Designing a minibinder against killer cell lectin-like receptor G1

The target is killer cell lectin-like receptor subfamily G member 1, and the binder is an 82-residue minibinder.

Target sequence: CPDRWMKYGNHCYYFSVEEKDWNSSLEFCLARDSHLLVITDNQEMSLLQVFLSEAFSWIGLRNNSGWRWEDGSPLNFSRISSNSFVQTCGAINKNGLQASSCEVPLHWVCKK

Starting binder: MRRAVRRFKRAARRALRRRDIEELHRLLRDLFRRVRARLAASSGSDDDEEVEEAKALFEFLKKALMAFDEETLKSIEEFANN

Backbone model:
């Protein structure tokens, strides 16, 4: 894995120190031959949560007629907390998934 | 900035009366974007009173957009009525 990226299994993960809005976080990941985190199952989520804090981080999850990962797969292994249907970007912390407003600067996670 | 805030308050009051949550969210996003732009354009004077007001408004809007729950809606209503 590149410097400052964390290896788990066959993948590399980047946990940002900085904050960016969802789109800028995606651009950061794309510029580094990666994507905002797409989580494949509950086991992966539980492992990654070990490295997360109370602070939320953007992941590759959006609500476009249903919560879907940026690879097109639906969110089916977990629930996402949502305070309003107008909040369409997904974030994660040590406790789970949370919908929030895409314009808010948060930490982010890249995966490649 | 003060004009943008006054326009926001009037529009937010209308959206709240109509229970138009989508419009209220859009108004918050638009004001937040404007405040971010104002702060990014600051030329290095951190003791400018207008800049400090923009920083406080930024933090208020960030918290509101992050949560956007019932407590948030009450806070926006209070802000718009002041």
């Amino acid at each position: 894995c590149p410097d400052r990226w964390m290896k788990y299994g066959n993948h590399c993960y980047y946990f940002s120190v900085e904050e960016k809005d969802w789109n800028s976080s995606l651009e950061f990941c794309l510029a580094r031959d990666s994507h905002l985190l797409v989580i494949t199952d509950n086991q992966e989520m539980s492992l990654l949560q070990v490295f997360l804090s109370e602070a939320f981080s953007w992941i590759g999850l959006r609500n476009n007629s249903g919560w879907r990962w940026e690879d097109g797969s639906p969110l089916n292994f977990s629930r996402i907390s949502s305070n309003s249907f107008v909040q369409t970007c997904g974030a994660i912390n040590k406790n789970g998934l949370q919908a929030s407003s895409c314009e808010v600067p948060l930490h982010w996670v890249c995966k490649k | 900035m003060r004009r943008a805030v006054r326009r926001f308050k009037r529009a937010a009051r209308r959206a709240l009366r109509r229970r138009d949550i989508e419009e209220l969210h859009r108004l918050l996003r638009d004001l937040f974007r404007r405040v971010r732009a104002r702060l990014a354009a600051s030329s290095g004077s951190d003791d400018d009173e207008e800049v400090e007001e923009a920083k406080a408004l930024f933090e208020f809007l960030k918290k509101a957009l992050m949560a956007f729950d019932e407590e948030t809606l009450k806070s926006i209503e209070e802000f718009a009525n002041n």

All structures and effects on binding described here are computed, not measured.

The first variant makes two changes in the binder's third helix, K62P and L65W. K62 forms a salt bridge with target E19 and lies against V104, while L65 rests on target S101 and makes backbone hydrogen bonds to Q87 and S101. With both in place, the binder is predicted to fall far short of the starting design. No reliable bound structure emerges. Proline removes the charge and may distort the helix, and tryptophan may be too bulky.

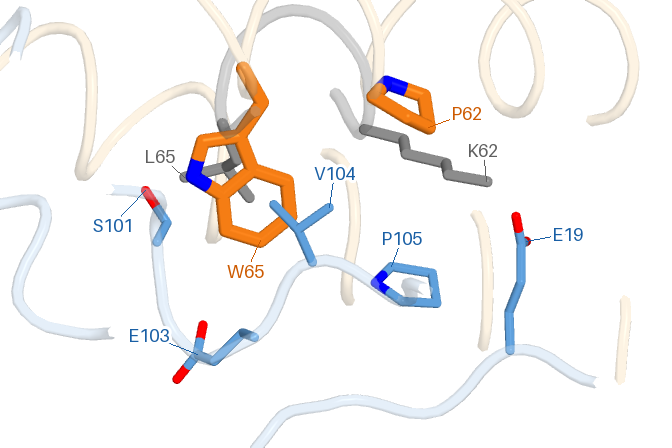
L65W and K62P beside target E19, S101 and V104, with old side chains gray, new ones orange and target residues blue. These views use one predicted model apiece and draw its polar contacts as dashes; the text goes by what most predictions agree on, which may be fewer bonds.

The next variant combines F32Y, R36T, L65Q and A67E. In the second helix, F32 lies against target E103 and P105, and R36 pairs with target D21. L65 rests on the target's S101, and the A67 backbone bonds to its N83. This variant is likely to bind far less avidly than the starting design. Its placement is uncertain, but losing a salt bridge while making nonpolar positions more polar could be costly.

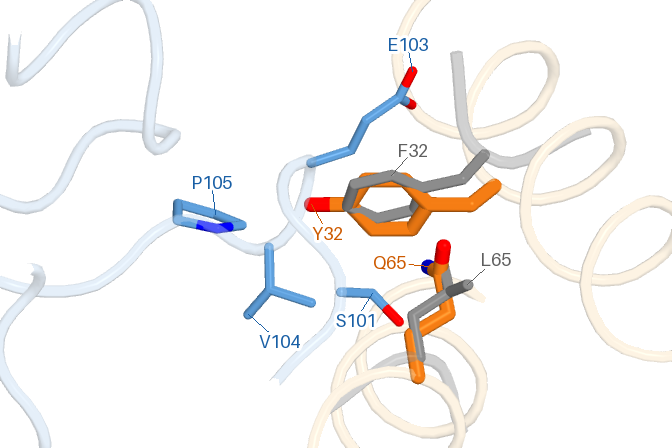
L65Q and F32Y near target S101, E103, V104 and P105.

E22D and R29Q alter the second helix, where E22 leans on target F85 and V86 and R29 forms a salt bridge with target E103. With these changes, the predicted hold on the target loosens sharply. The model settles on no clear complex. Aspartate has a shorter reach than glutamate, and glutamine lacks arginine's charge, so either could be responsible.

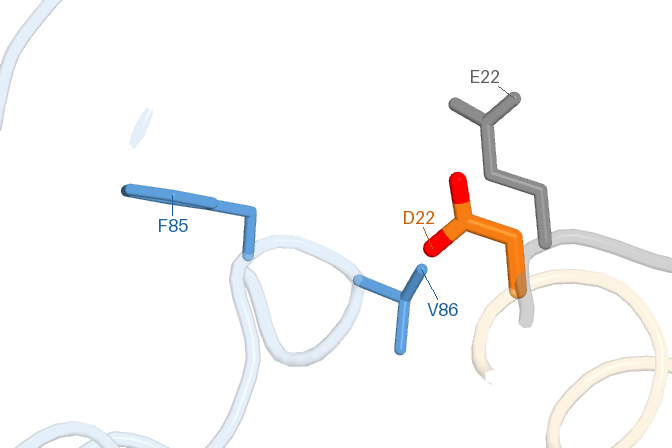
E22D beside target F85 and V86.

M1V, E22K, F32S and L65I come next. M1 has no lasting contact, whereas E22 meets the target at F85 and V86, F32 at E103 and P105, and L65 at Q87 and S101. Applied to the starting design, the set is predicted to disfavor binding strongly. With no dependable structure, one can only suggest that serine offers too little nonpolar surface or that isoleucine's branch fits poorly.

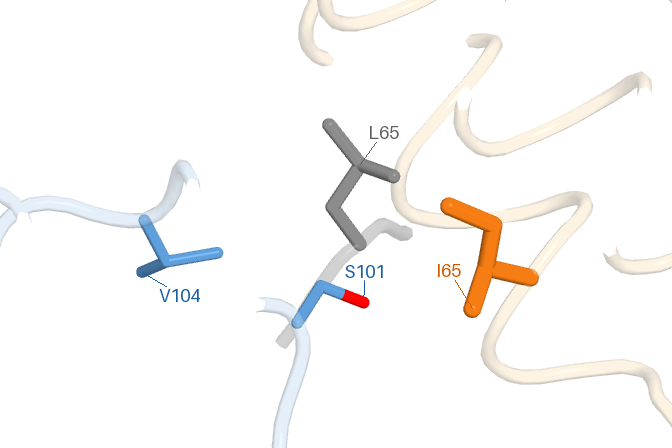
L65I near target S101 and V104, superposed on the starting design's pose.

Another variant carries E22L, H25T, F32P and D69H. H25 covers target V86 and hydrogen-bonds to S101, and D69, in the loop after the third helix, touches target N83. E22 and F32 adjoin the target's F85 and P105, respectively. The modelled complex is far weaker than the starting one. Its geometry is unresolved, though proline within the second helix is a plausible cause.

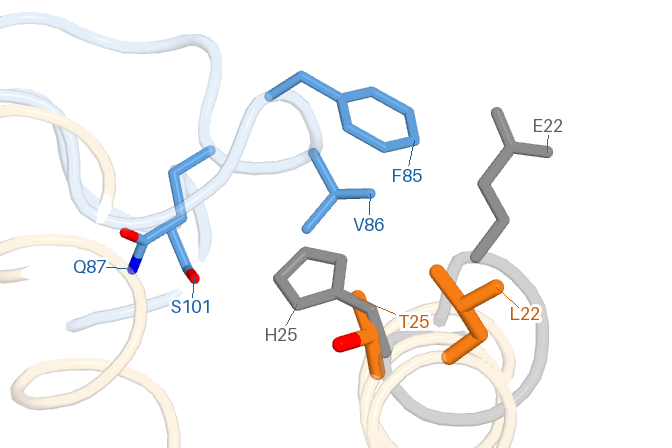
H25T and E22L near target F85, V86, Q87 and S101, superposed on the starting design's pose.

I21L, E22R, A64E and M66T are then tried together. I21 grazes target S84 and V86, E22 touches F85 and V86, and A64 makes no steady contact. M66 lies against target V104 and L106, with backbone bonds to Q87 and S100. Once these changes are in the sequence, affinity is expected to be much lower. R22 keeps its predecessor's partners, and L21 and E64 stay clear of the target. T66 bonds through its backbone to Q98 and S100 but leaves V104 and L106, and binder F32 loses E103 and P105. Despite gains at binder K62 and L65, threonine may be too small and polar for this hydrophobic patch.

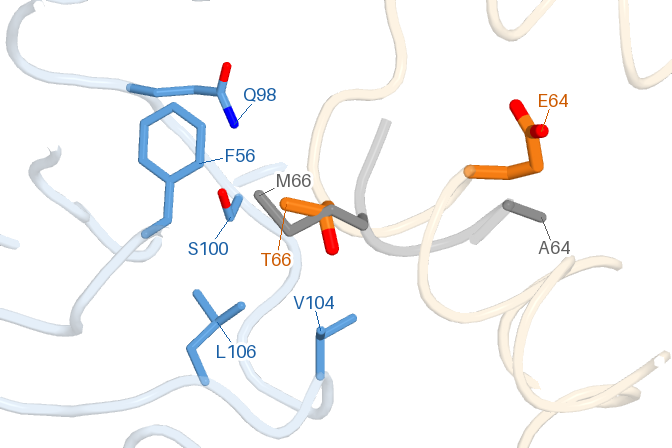
M66T and A64E with target F56, Q98, S100, V104 and L106.

The next variant pairs E22R, at the position beside target F85 and V86, with K55R, at a third-helix position with no regular contact. With these in place, the binder is predicted to outperform the starting design, and it becomes the best design so far. R22 touches only F85 and R55 still has no partner, so the contacts do not explain the gain. The result does suggest that E22R alone was not the trouble in the previous variant.

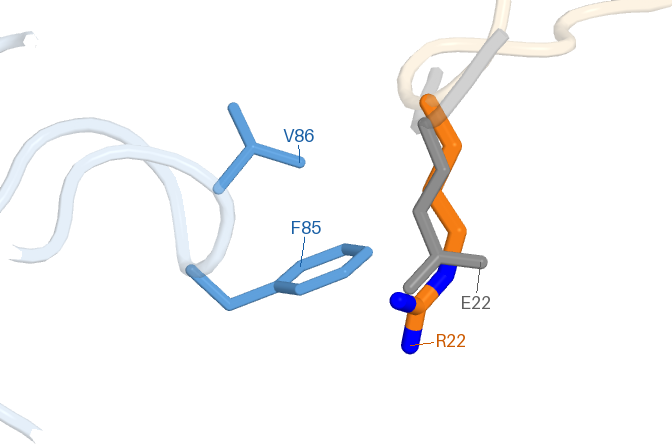
E22R beside target F85 and V86.

On this background, H25L and A67S replace the histidine that meets target V86 and S101 and the alanine whose backbone now bonds to target N83 and Q87. The variant is likely to bind much less avidly than the best design so far. No trustworthy complex is obtained. Leucine cannot supply histidine's hydrogen bond, and serine is less favorable in a helix than alanine.

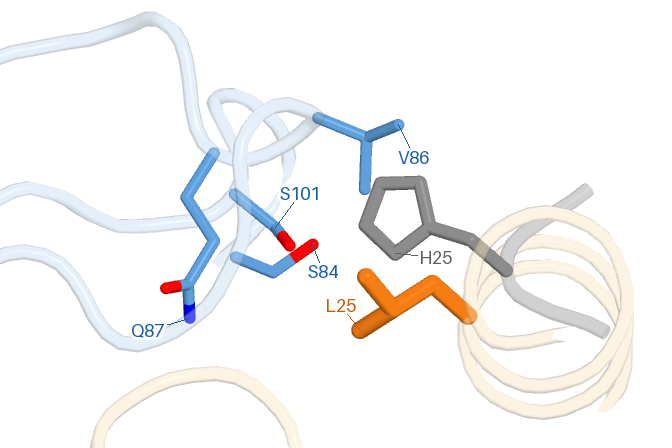
H25L with target S84, V86, Q87 and S101.

A67S, at the position facing target N83 and Q87, is also combined with R29Y, which replaces the partner of target E103. The modelled grip is far looser than that of the best design so far. The binder finds no well-defined position. Like glutamine earlier, tyrosine cannot form the salt bridge, although the serine shared with the previous variant could also be to blame.

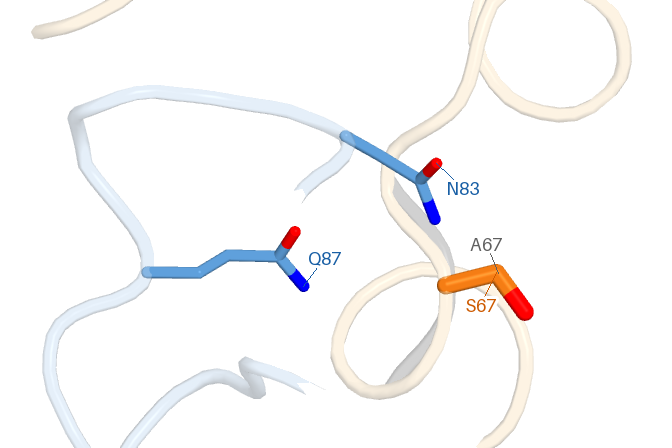
A67S beside target N83 and Q87.

E23R, F32L, M66I and A67H follow. E23 has no stable contact, F32 lies on target E103 and P105, M66 sits against target F56, V104 and L106, and A67 bonds to the target's N83 and Q87. Applied to the best design so far, these changes are predicted to favor binding, and all four are carried forward. I66 keeps methionine's contacts, and H67 retains the backbone bond to N83 while exchanging Q87 for a hydrogen bond to Q98. R23 remains unengaged, and L32 only brushes the target. Binder R36 gives up D21 and joins binder F58 on target P105, while L65 reaches target V104. Added nonpolar packing and the new bond may account for the gain, but no single change can be credited.

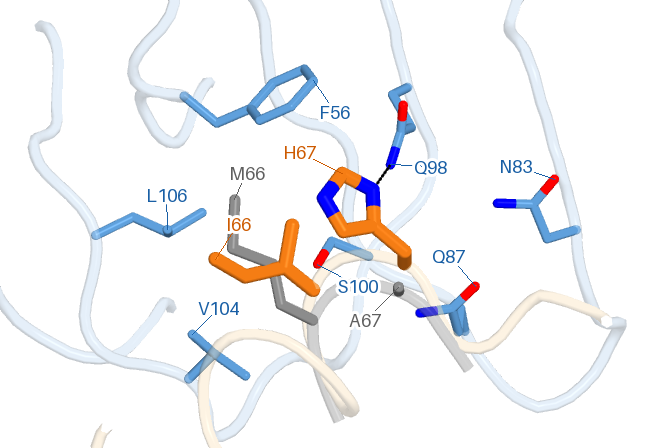
M66I and A67H with target F56, N83, Q87, Q98, S100, V104 and L106.

L65M and F68I alter the leucine on target S101 and V104 and the loop phenylalanine spanning target S84, V86 and Q87. The resulting complex is predicted to be much less tight than that of the best design so far. M65 adds backbone bonding but loses V104, as do binder K62 and I66. I68 touches only Q87, and the salt bridge from binder R29 to target E103 disappears. The extra hydrogen bonds apparently cannot offset these losses.

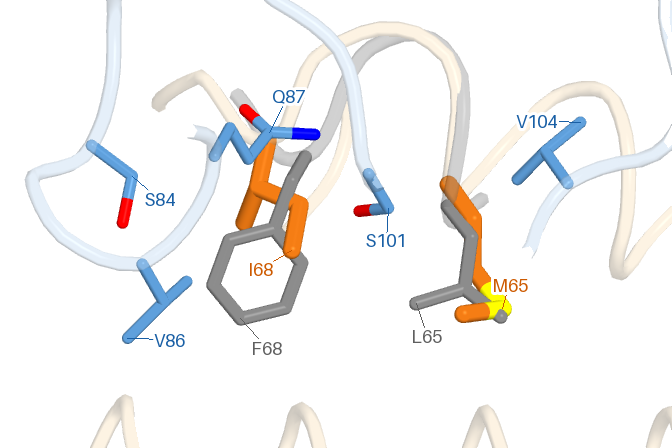
L65M and F68I with target S84, V86, Q87, S101 and V104.

L32I and L65I swap two leucines for their isomer, the first barely reaching target E103, V104 and P105 and the second resting on S101 and V104. With both in the sequence, expected affinity is far below that of the best design so far. The binding mode is uncertain. Since size is unchanged, branching next to the helical backbone may be the problem.

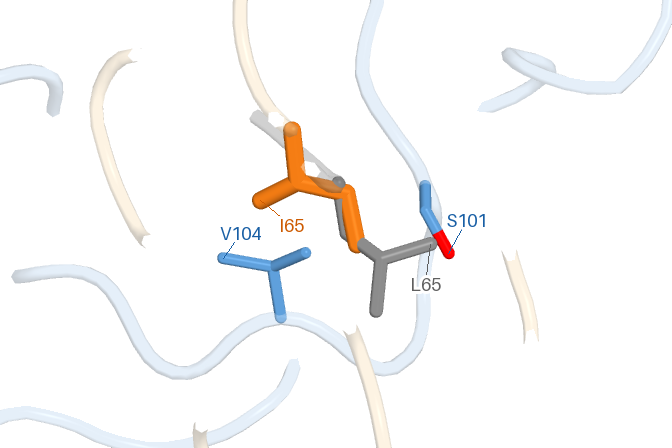
L65I beside target S101 and V104.

The following variant has R22V, L32K, L65F and F68L. R22 touches target F85, L32 skims the region around P105, L65 covers S101 and V104, and F68 spans S84, V86 and Q87. The binder is predicted to perform far worse than the best design so far. No convincing complex forms in the model. A ring may crowd position 65, and leucine may cover too little at 68.

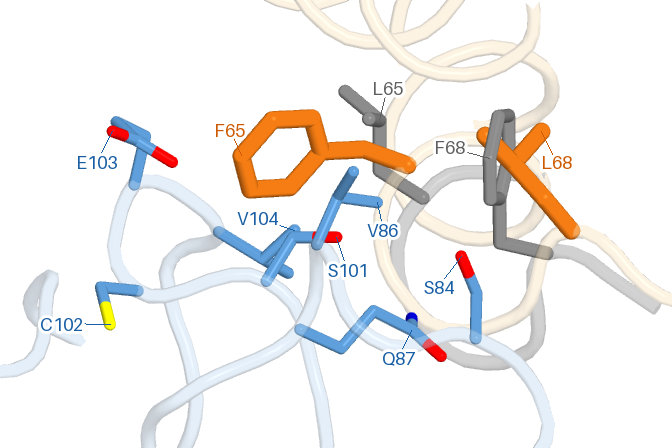
L65F and F68L near target S84, V86, Q87, S101 and V104, superposed on the earlier design's pose.

R36L, L65A, H67L and F68I change residues that meet the target at P105, at S101 and V104, at N83 and Q98, and at S84, V86 and Q87, respectively. This variant is likely to bind far less avidly than the best design so far. Its contacts cannot be assigned, but smaller side chains at 65 and 68 would reduce packing, and L67 has no polar group for Q98.

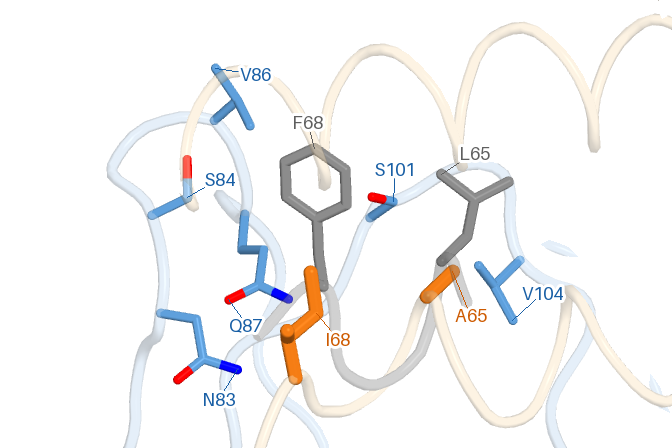
L65A and F68I with target N83, S84, V86, Q87, S101 and V104.

L65Y and F68Y place tyrosines where leucine meets target S101 and V104 and phenylalanine meets S84, V86 and Q87. The predicted hold loosens greatly relative to the best design so far. The model offers no firm placement. Position 65 may again be crowded, or the added hydroxyl at 68 may lack a partner.

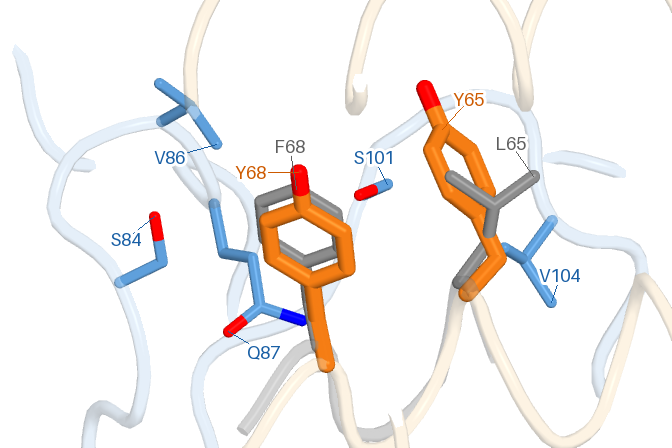
L65Y and F68Y with target S84, V86, Q87, S101 and V104.

I21Q, R22K, L32I and F58T replace light contacts from I21 to target S84 and V86 and from L32 to the P105 region, and firmer ones from R22 to target F85 and F58 to P105. Applied to the best design so far, they are computed to disfavor binding heavily. Q21 gains a hydrogen bond to S84, but K22 leaves F85 and only grazes V86, I32 barely meets P105, and T58 loses contact. Lost packing again seems to outweigh new polar bonds.

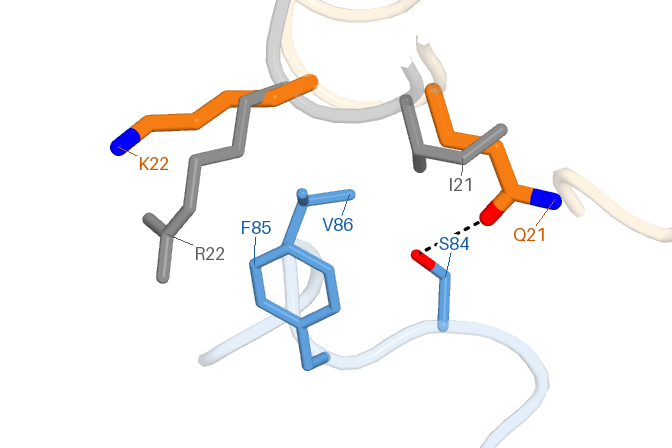
R22K and I21Q beside target S84, F85 and V86.

F68R and D69S alter the binder loop, where F68 covers target S84, V86 and Q87 and D69 touches N83. The modelled complex is far weaker than that of the best design so far. No reliable structure is available, though a flexible, charged arginine is probably a poor substitute for the aromatic ring.

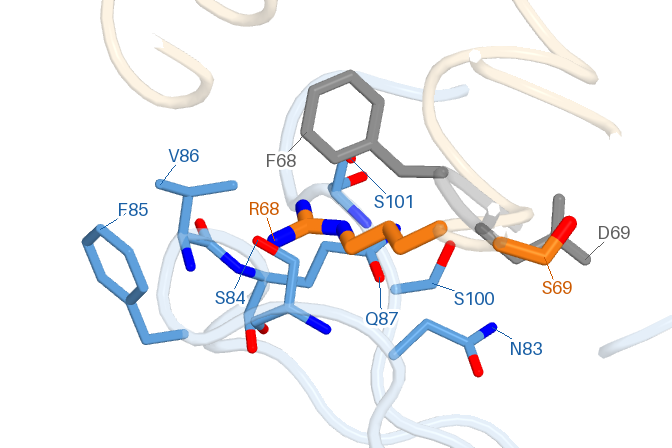
F68R and D69S near target N83, S84, V86 and Q87, superposed on the earlier design's pose.

The best design overall carries E22R, E23R, F32L, K55R, M66I and A67H. It is predicted to bind far better than the starting design, with a confidently modelled interface.

Final binder: MRRAVRRFKRAARRALRRRDIRRLHRLLRDLLRRVRARLAASSGSDDDEEVEEARALFEFLKKALIHFDEETLKSIEEFANN

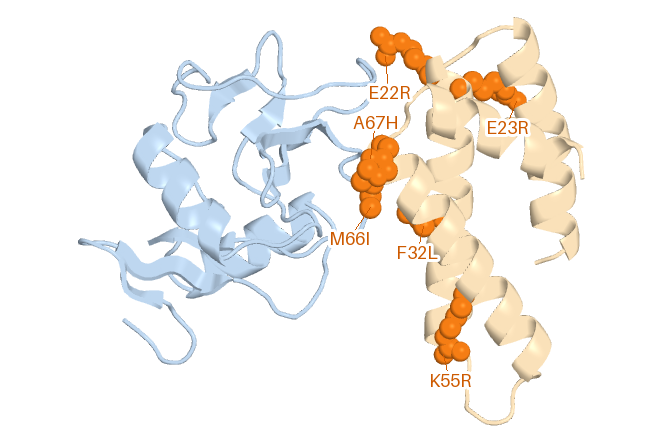
The final complex, with the target pale blue, the binder pale orange and side chains that differ from the start as orange spheres.

The predictions favor a binder that sets the end of its third helix and the following loop against target Q87, S100 and S101 through backbone hydrogen bonds, with close nonpolar packing around them. Binder position 65 favors leucine, and 66 a hydrophobic side chain such as isoleucine or methionine for target F56, V104 and L106. Phenylalanines suit position 68, over target S84, V86 and Q87, and position 58, over P105. Around this core, the preferred design has histidines at 25 and 67 bonding to target S101 and Q98, positive charges at 29 and 62 for target E103 and E19, and arginine at 22 against target F85. The salt bridge to target D21 appears dispensable.

The predictions argue against replacing L65 or F68, removing the charge at 29, putting proline in the helices, or trading nonpolar packing for extra hydrogen bonds. Because every variant contains several changes, these preferences are inferred from combinations and remain tentative for any single residue.